The target was a nucleotidyltransferase from Salinibacter.

Target sequence: MSSASTKTARPPQEDRLAERIVERLEGRGVRKIILFGSRVWGEPYPDSDLDVLVILDEDGRSENSAEKGALYRQVSKPLRDLQREMPLDLIVHTEGMHRRFRERDSMFARKVLEEGEVIYENGD

Starting minibinder sequence: SEGDLEEFFELMEQIFIQSEKDAKKRERLLRKLERGFVAQLEPELKKKQKKVLKKIMSVKSIEENKKIFKDFRNQ

Predicted starting complex, target first:
């Protein structure tokens, strides 16, 4: 019990949710999972969305809306029951999309990459 | 600022993808985008992005929202 309070700053419910997200997605072509948004860097409200960026271990399937929809469903399907417990704001990137995300160097990208919490990484 | 504009389009597309048949979710995510991301932009970018958001919020069909988003992105 007490070890959880010394390892993370998140409430126990969110720690369990983050662990379950990783469990549901590891082994499904996922390279990296980043938590971001108010629950990581700011003003958590009990009913706030959990903002999740999932980076898939593939490069080429992102050229049109149908392909992006399929990528979203690939990630969102295993998480469906978790979204009933806490709303998820889910963003899905292929490696190519994530490379373009870094290259855009937007204010949003900087904050996610600098202040986001990596909860899973499958190597490079 | 060009990166911020392109990011706005990317976030809009992601919102559309995950909320295609759920108008309540789409409105919630669009409001969140405006409150969090757009509010922090330079005044000229805020005006452009808010204009696009207002158009999307005023239409009654998903197909019209997709067209508005794509038309604005192709500018």
């Amino acid at each position: 019990m007490s070890s959880a309070s010394t390892k993370t700053a998140r409430p126990p419910q969110e720690d369990r949710l983050a662990e379950r997200i990783v469990e549901r997605l590891e082994g499904r072509g996922v390279r990296k999972i980043i938590l971001f948004g108010s629950r990581v860097w700011g003003e958590p409200y009990p009913d706030s969305d959990l903002d999740v960026l999932v980076i898939l271990d593939e490069d080429g399937r992102s050229e049109n809306s149908a392909e992006k929809g399929a990528l979203y469903r690939q990630v969102s399907k295993p998480l469906r029951d978790l979204q009933r417990e806490m709303p998820l704001d889910l963003i899905v990137h292929t490696e190519g999309m994530h490379r373009r995300f870094r290259e855009r160097d937007s204010m949003f990208a900087r904050k996610v990459l600098e202040e986001g919490e990596v909860i899973y990484e499958n190597g490079d | 600022s060009e990166g911020d504009l392109e990011e706005f389009f990317e976030l809009m597309e992601q919102i559309f993808i995950q909320s295609e048949k759920d108008a309540k979710k789409r409105e919630r995510l669009l409001r969140k985008l405006e409150r969090g991301f757009v509010a922090q932009l330079e005044p000229e970018l805020k005006k452009k992005q808010k204009k696009v958001l207002k158009k999307i919020m005023s239409v009654k069909s998903i197909e019209e929202n997709k067209k508005i988003f794509k038309d604005f992105r192709n500018q």

All structures and effects described here were computed, with designs judged at their predicted interface, and none was measured.

## Mutant 1: positions 4 and 25

The binder received leucine in place of Asp4 and aspartate in place of Lys25. Asp4 had rested on target Ser106 and hydrogen-bonded to the Met107 backbone, while Lys25 had grazed target Tyr72, Gln83 and Leu88.

The pair was predicted to be very harmful, so the start remained the running best. No reliable binding pose emerged. The lost hydrogen bond or the reversed charge could have been responsible.

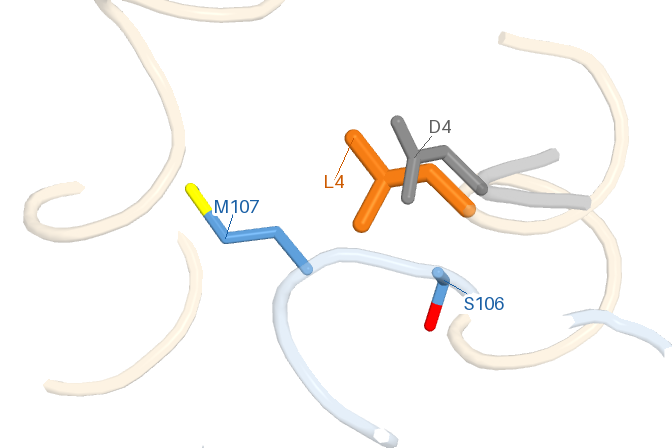
Leucine in place of Asp4 beside target Ser106 and Met107, with the old side chain gray, the new one orange and target residues blue. Throughout, dashed lines are the polar contacts of just the one model drawn; some don't hold up in repeat predictions, and the text doesn't count them.

## Mutant 2: positions 14 and 28

Tyrosines went in place of Gln14, which had touched target Ile91, and Arg28, which had formed a salt bridge with target Asp49.

These replacements were predicted to be harmless but, bringing no gain, were not kept. Tyr14 met target Tyr72 and Ile91 and hydrogen-bonded to the Val92 backbone, while Tyr28 merely leaned on target Asp49. Added packing may have offset the lost salt bridge.

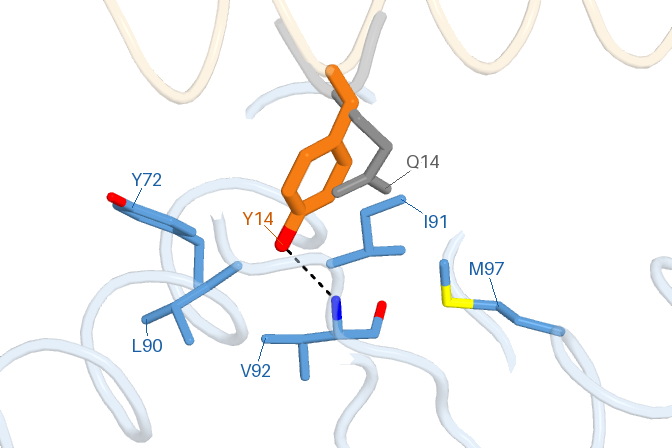
Tyrosine in place of Gln14, with target Tyr72, Ile91 and Val92.

## Mutant 3: positions 7 and 13

This mutant had aspartate in place of Glu7 and lysine in place of Glu13. Glu7 had lain against target Phe101, Ser106 and Phe108, hydrogen-bonding to Ser106 and forming a salt bridge with Arg104. Glu13 had paired with target Lys68.

The combination was predicted to be neutral and was set aside. Asp7 lost target Phe101 but kept the polar bonds, which probably mattered more. Lys13 faced the like charge of target Lys68, perhaps compensated by a new salt bridge from binder Glu6 to target Arg104.

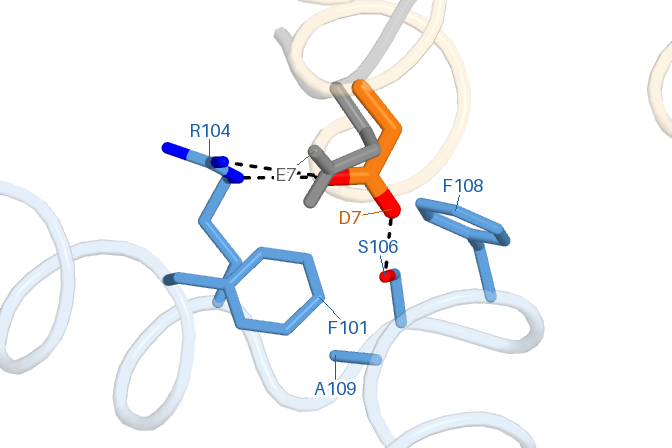
Aspartate in place of Glu7, with target Phe101, Arg104, Ser106 and Phe108.

## Mutant 4: position 4

Asparagine was tried in place of Asp4, the neighbor of target Ser106 and Met107.

Predicted to be harmless, it left the running best unchanged. The amide preserved both the packing and the backbone hydrogen bond, suggesting that a charge was unnecessary here.

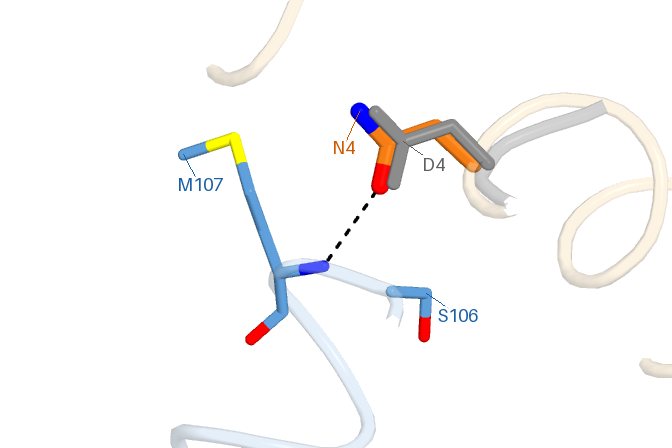
Asparagine in place of Asp4, with target Ser106 and Met107.

## Mutant 5: positions 18 and 65

Phenylalanine went in place of Gln18, and glutamine in place of Asn65. Gln18 had touched target Tyr72 and hydrogen-bonded to Asp89 and the Leu90 backbone. Asn65, in the binder's fourth helix, had no lasting target contact.

The pair was predicted to be helpful and became the running best. Phe18 stayed against target Tyr72 without the hydrogen bonds, and Gln65 remained unengaged. Binder Ile17, Lys25 and Arg28 gained contacts with target Ser65, Tyr72 and Asp89, respectively, while some first-helix packing disappeared. Neither replacement alone could be credited from this mutant.

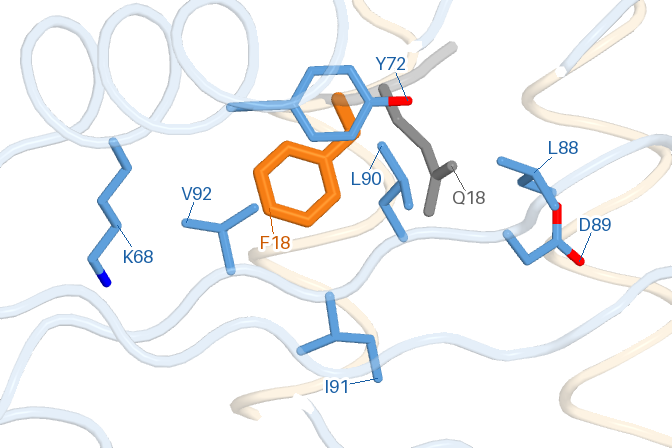
Phenylalanine in place of Gln18, with target Tyr72, Asp89 and Leu90.

## Mutant 6: position 14

Methionine stood in place of Gln14, which now only brushed target Ile91, His93 and Met97.

The replacement was predicted to be harmless and was not retained. Met14 settled against target Ile91, apparently too small a nonpolar contact to matter.

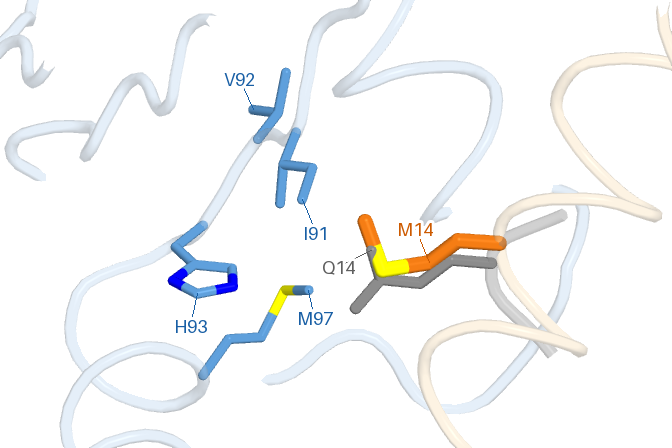
Methionine in place of Gln14, with target Ile91, His93 and Met97.

## Mutant 7: positions 50 and 61

The binder took glutamate in place of Lys50, in its third helix, and aspartate in place of Ser61, in a loop. Neither original residue had consistently reached the target.

The predicted effect was neutral, and both were dropped. The new carboxylates also found no partners, which probably explained the indifference.

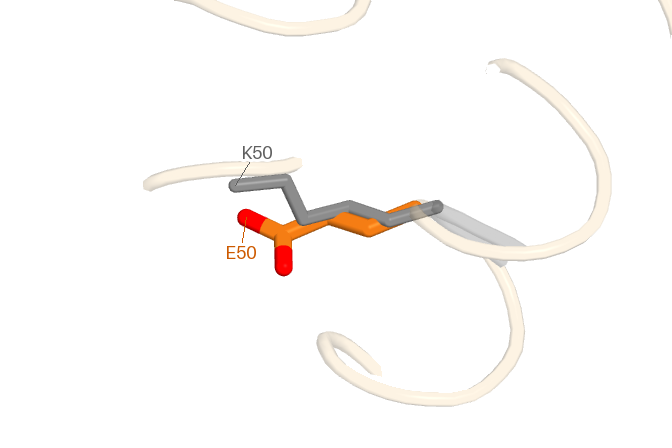
Glutamate in place of Lys50, with no target residue near enough to draw.

## Mutant 8: position 37

Aspartate went in place of Phe37, a second-helix residue that had rested against target Phe108.

This was predicted to be severely harmful and was rejected. The binder could no longer be placed with confidence, probably because a small, charged group was a poor partner for an aromatic surface.

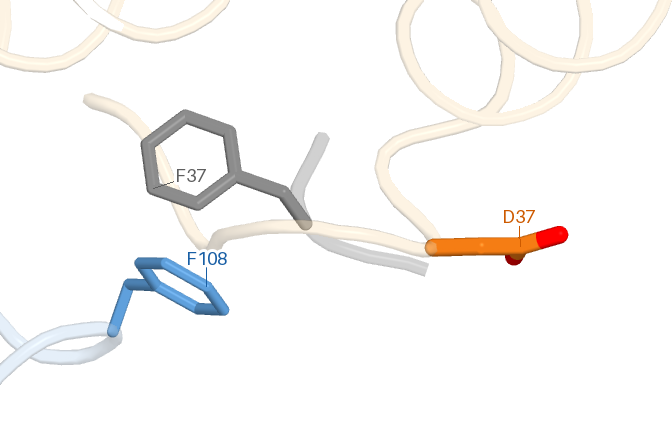
Aspartate in place of Phe37, with target Phe108.

## Mutant 9: positions 7 and 10

This mutant carried leucine in place of Glu7 and tyrosine in place of Glu10. Both glutamates had contacted target Arg104, and Glu7 had also engaged target Phe101, Ser106 and Phe108.

Together they were predicted to be very harmful, and the running best stood. No dependable pose remained. Leucine's inability to make the polar bonds of Glu7 was a plausible cause, although tyrosine could have contributed.

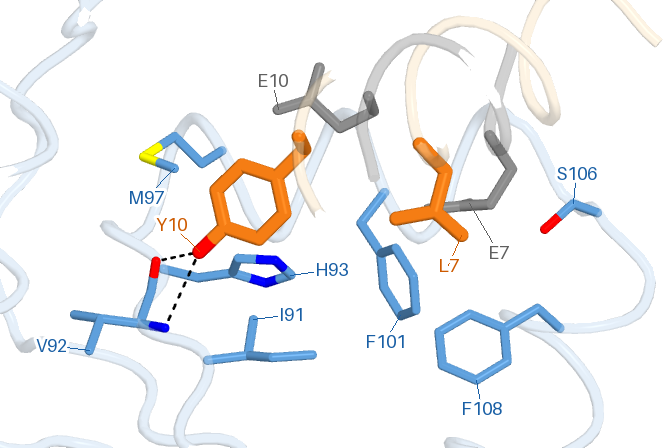
Leucine in place of Glu7 and tyrosine in place of Glu10, with target His93, Phe101, Ser106 and Phe108.

## Mutant 10: position 40

Methionine was put in place of Gln40, which had skimmed target Met107 and Lys111.

It was predicted to be harmless and went no further. Met40 lay against target Met107, a contact perhaps too peripheral to count for much.

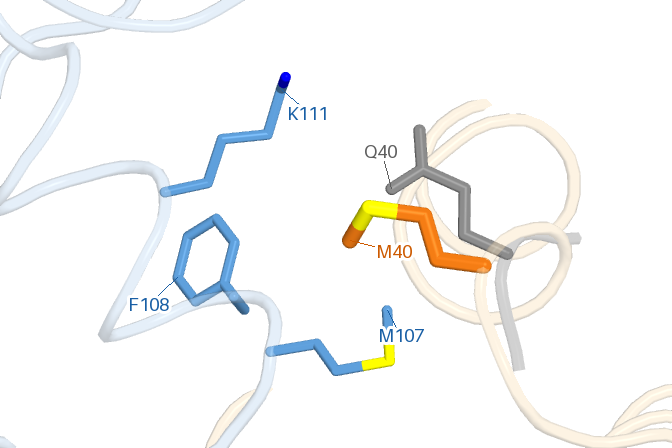
Methionine in place of Gln40, with target Met107, Phe108 and Lys111.

## Mutant 11: position 20

Aspartate went in place of Glu20, a loop residue without a steady target partner.

The prediction was again neutral, so Glu20 stayed. Asp20 kept the charge and likewise found no partner, presumably leaving the interface undisturbed.

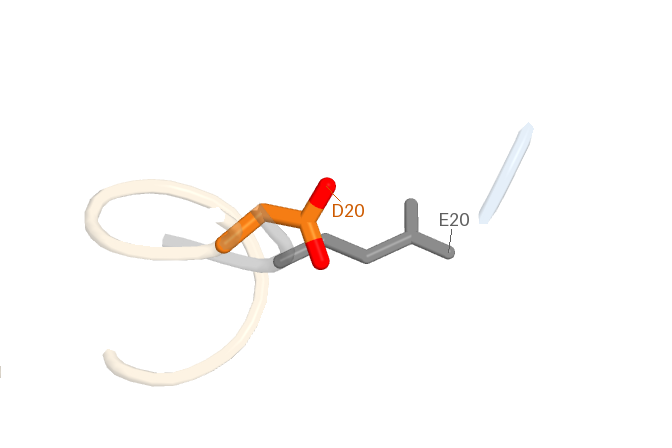
Aspartate in place of Glu20, with no target residue within drawing range.

## Mutant 12: position 14

Tyrosine was tried again in place of Gln14, now alongside binder Phe18 and Gln65. The glutamine had lightly touched target Ile91, His93 and Met97.

Here it was predicted to be very harmful and was discarded. The binder shifted, leaving Tyr14 without a stable contact. Because mutant 2 had tolerated tyrosine, context seemed important: Phe18, one helical turn away, may have crowded the ring.

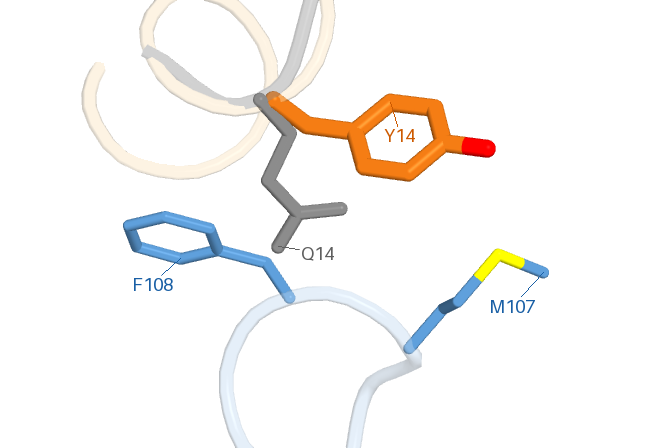
Tyrosine in place of Gln14, with the old binder overlaid on the new pose and target Met107 and Phe108 drawn.

## Mutant 13: position 37

Tyrosine stood in place of Phe37, the partner of target Phe108.

This replacement was predicted to be harmless but was not adopted. Tyr37 covered target Met107 and Phe108, so its ring apparently preserved what aspartate could not.

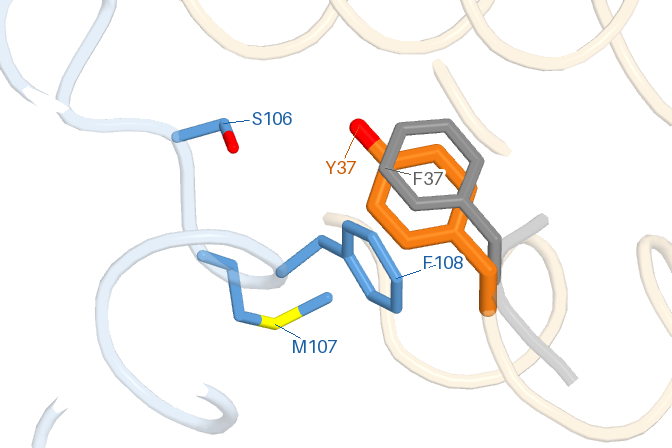
Tyrosine in place of Phe37, with target Met107 and Phe108.

## Mutant 14: position 37

Next came tryptophan in place of Phe37, again opposite target Phe108.

It too was predicted to be harmless, and Phe37 remained. Trp37 contacted target Met107 and Phe108, suggesting that this patch accepted different aromatic rings without rewarding extra size.

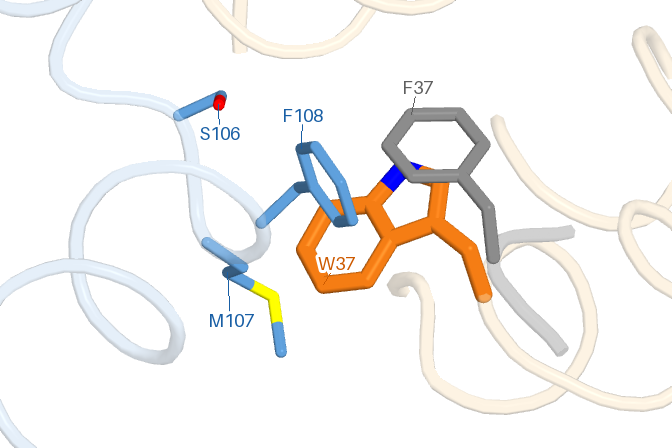
Tryptophan in place of Phe37, with target Met107 and Phe108.

## Mutant 15: position 7

Valine went in place of Glu7, which had bonded to target Arg104 and Ser106 beside Phe101 and Phe108.

The mutant was predicted to be strongly harmful and was dropped. Val7 kept only target Phe108, and new hydrogen bonds elsewhere did not compensate. Given the tolerance of aspartate, the missing carboxylate was the likely cause.

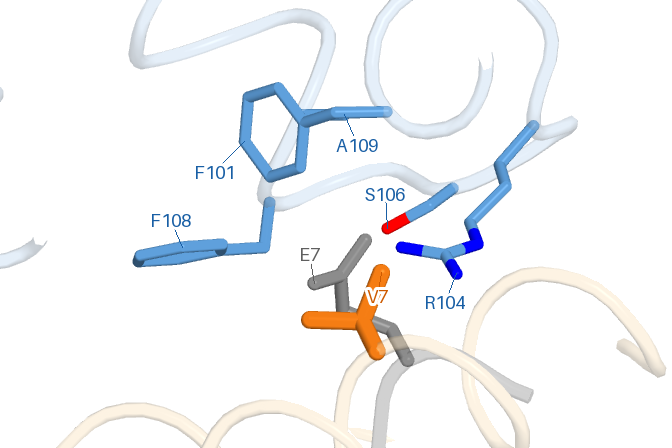
Valine in place of Glu7, with target Phe101, Arg104, Ser106 and Phe108.

## Mutant 16: position 18

Glutamine returned in place of Phe18, which had leaned on target Tyr72.

The reversal was predicted to be helpful and became the running best. Gln18 still touched target Tyr72 and regained its hydrogen bond to Asp89, plausibly suiting this partly polar site. Binder Ile17 also returned to target Tyr72. Only binder Gln65 now differed from the start, and the contacts did not explain its apparent benefit.

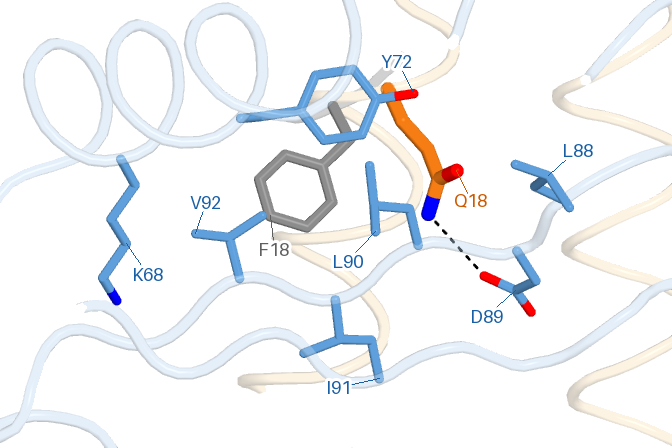
Glutamine in place of Phe18, with target Tyr72, Asp89 and Leu90.

## Mutant 17: position 14

Tryptophan went in place of Gln14, which again lay against target Ile91.

It was predicted to be helpful and was kept. Trp14 spread across target Lys68, Ile91, Val92 and Met97. Its broad ring probably buried nonpolar surface that glutamine, methionine and tyrosine had covered less fully, although those were tried in other backgrounds too.

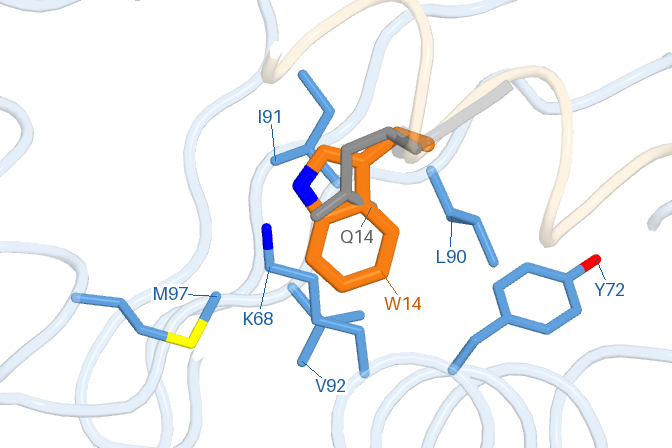
Tryptophan in place of Gln14, with target Lys68, Ile91, Val92 and Met97.

## What the predictions favored

The best design overall had tryptophan in place of Gln14 and glutamine in place of Asn65. It was predicted to be far better than the start, with a confidently modelled interface.

Final sequence: SEGDLEEFFELMEWIFIQSEKDAKKRERLLRKLERGFVAQLEPELKKKQKKVLKKIMSVKSIEEQKKIFKDFRNQ

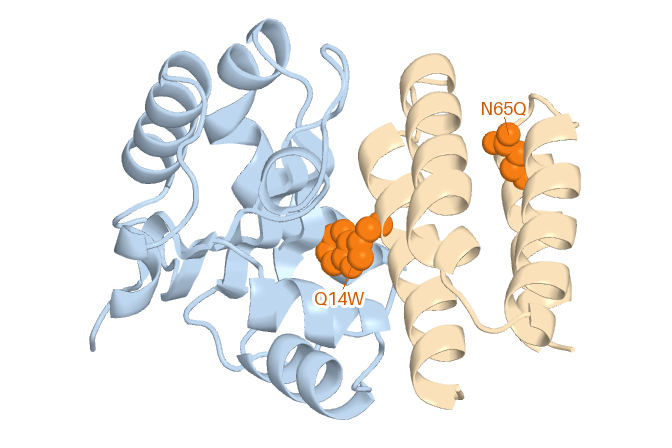
The whole final complex, with the target pale blue, the binder pale orange and the changed side chains, Trp14 and Gln65, as orange spheres.

On the binder's first helix, the predictions favored a carboxylate at position 7 for target Arg104 and Ser106, tryptophan at 14 for the patch around target Ile91, and glutamine at 18 for target Tyr72 and Asp89. Binder position 4 accepted aspartate or asparagine against the target's Met107 backbone.

On the second helix, they favored an aromatic ring at 37 for target Met107 and Phe108. Binder Arg28 paired with target Asp49, and binder Lys32 with target Asp49, Asp51 and Asp89, though neither was varied alone. Glutamine at binder position 65 was favored for no evident reason.

The predictions argued against nonpolar residues at 7, aspartate at 37, tyrosine at 14 alongside Phe18, and leucine at 4 combined with aspartate at 25.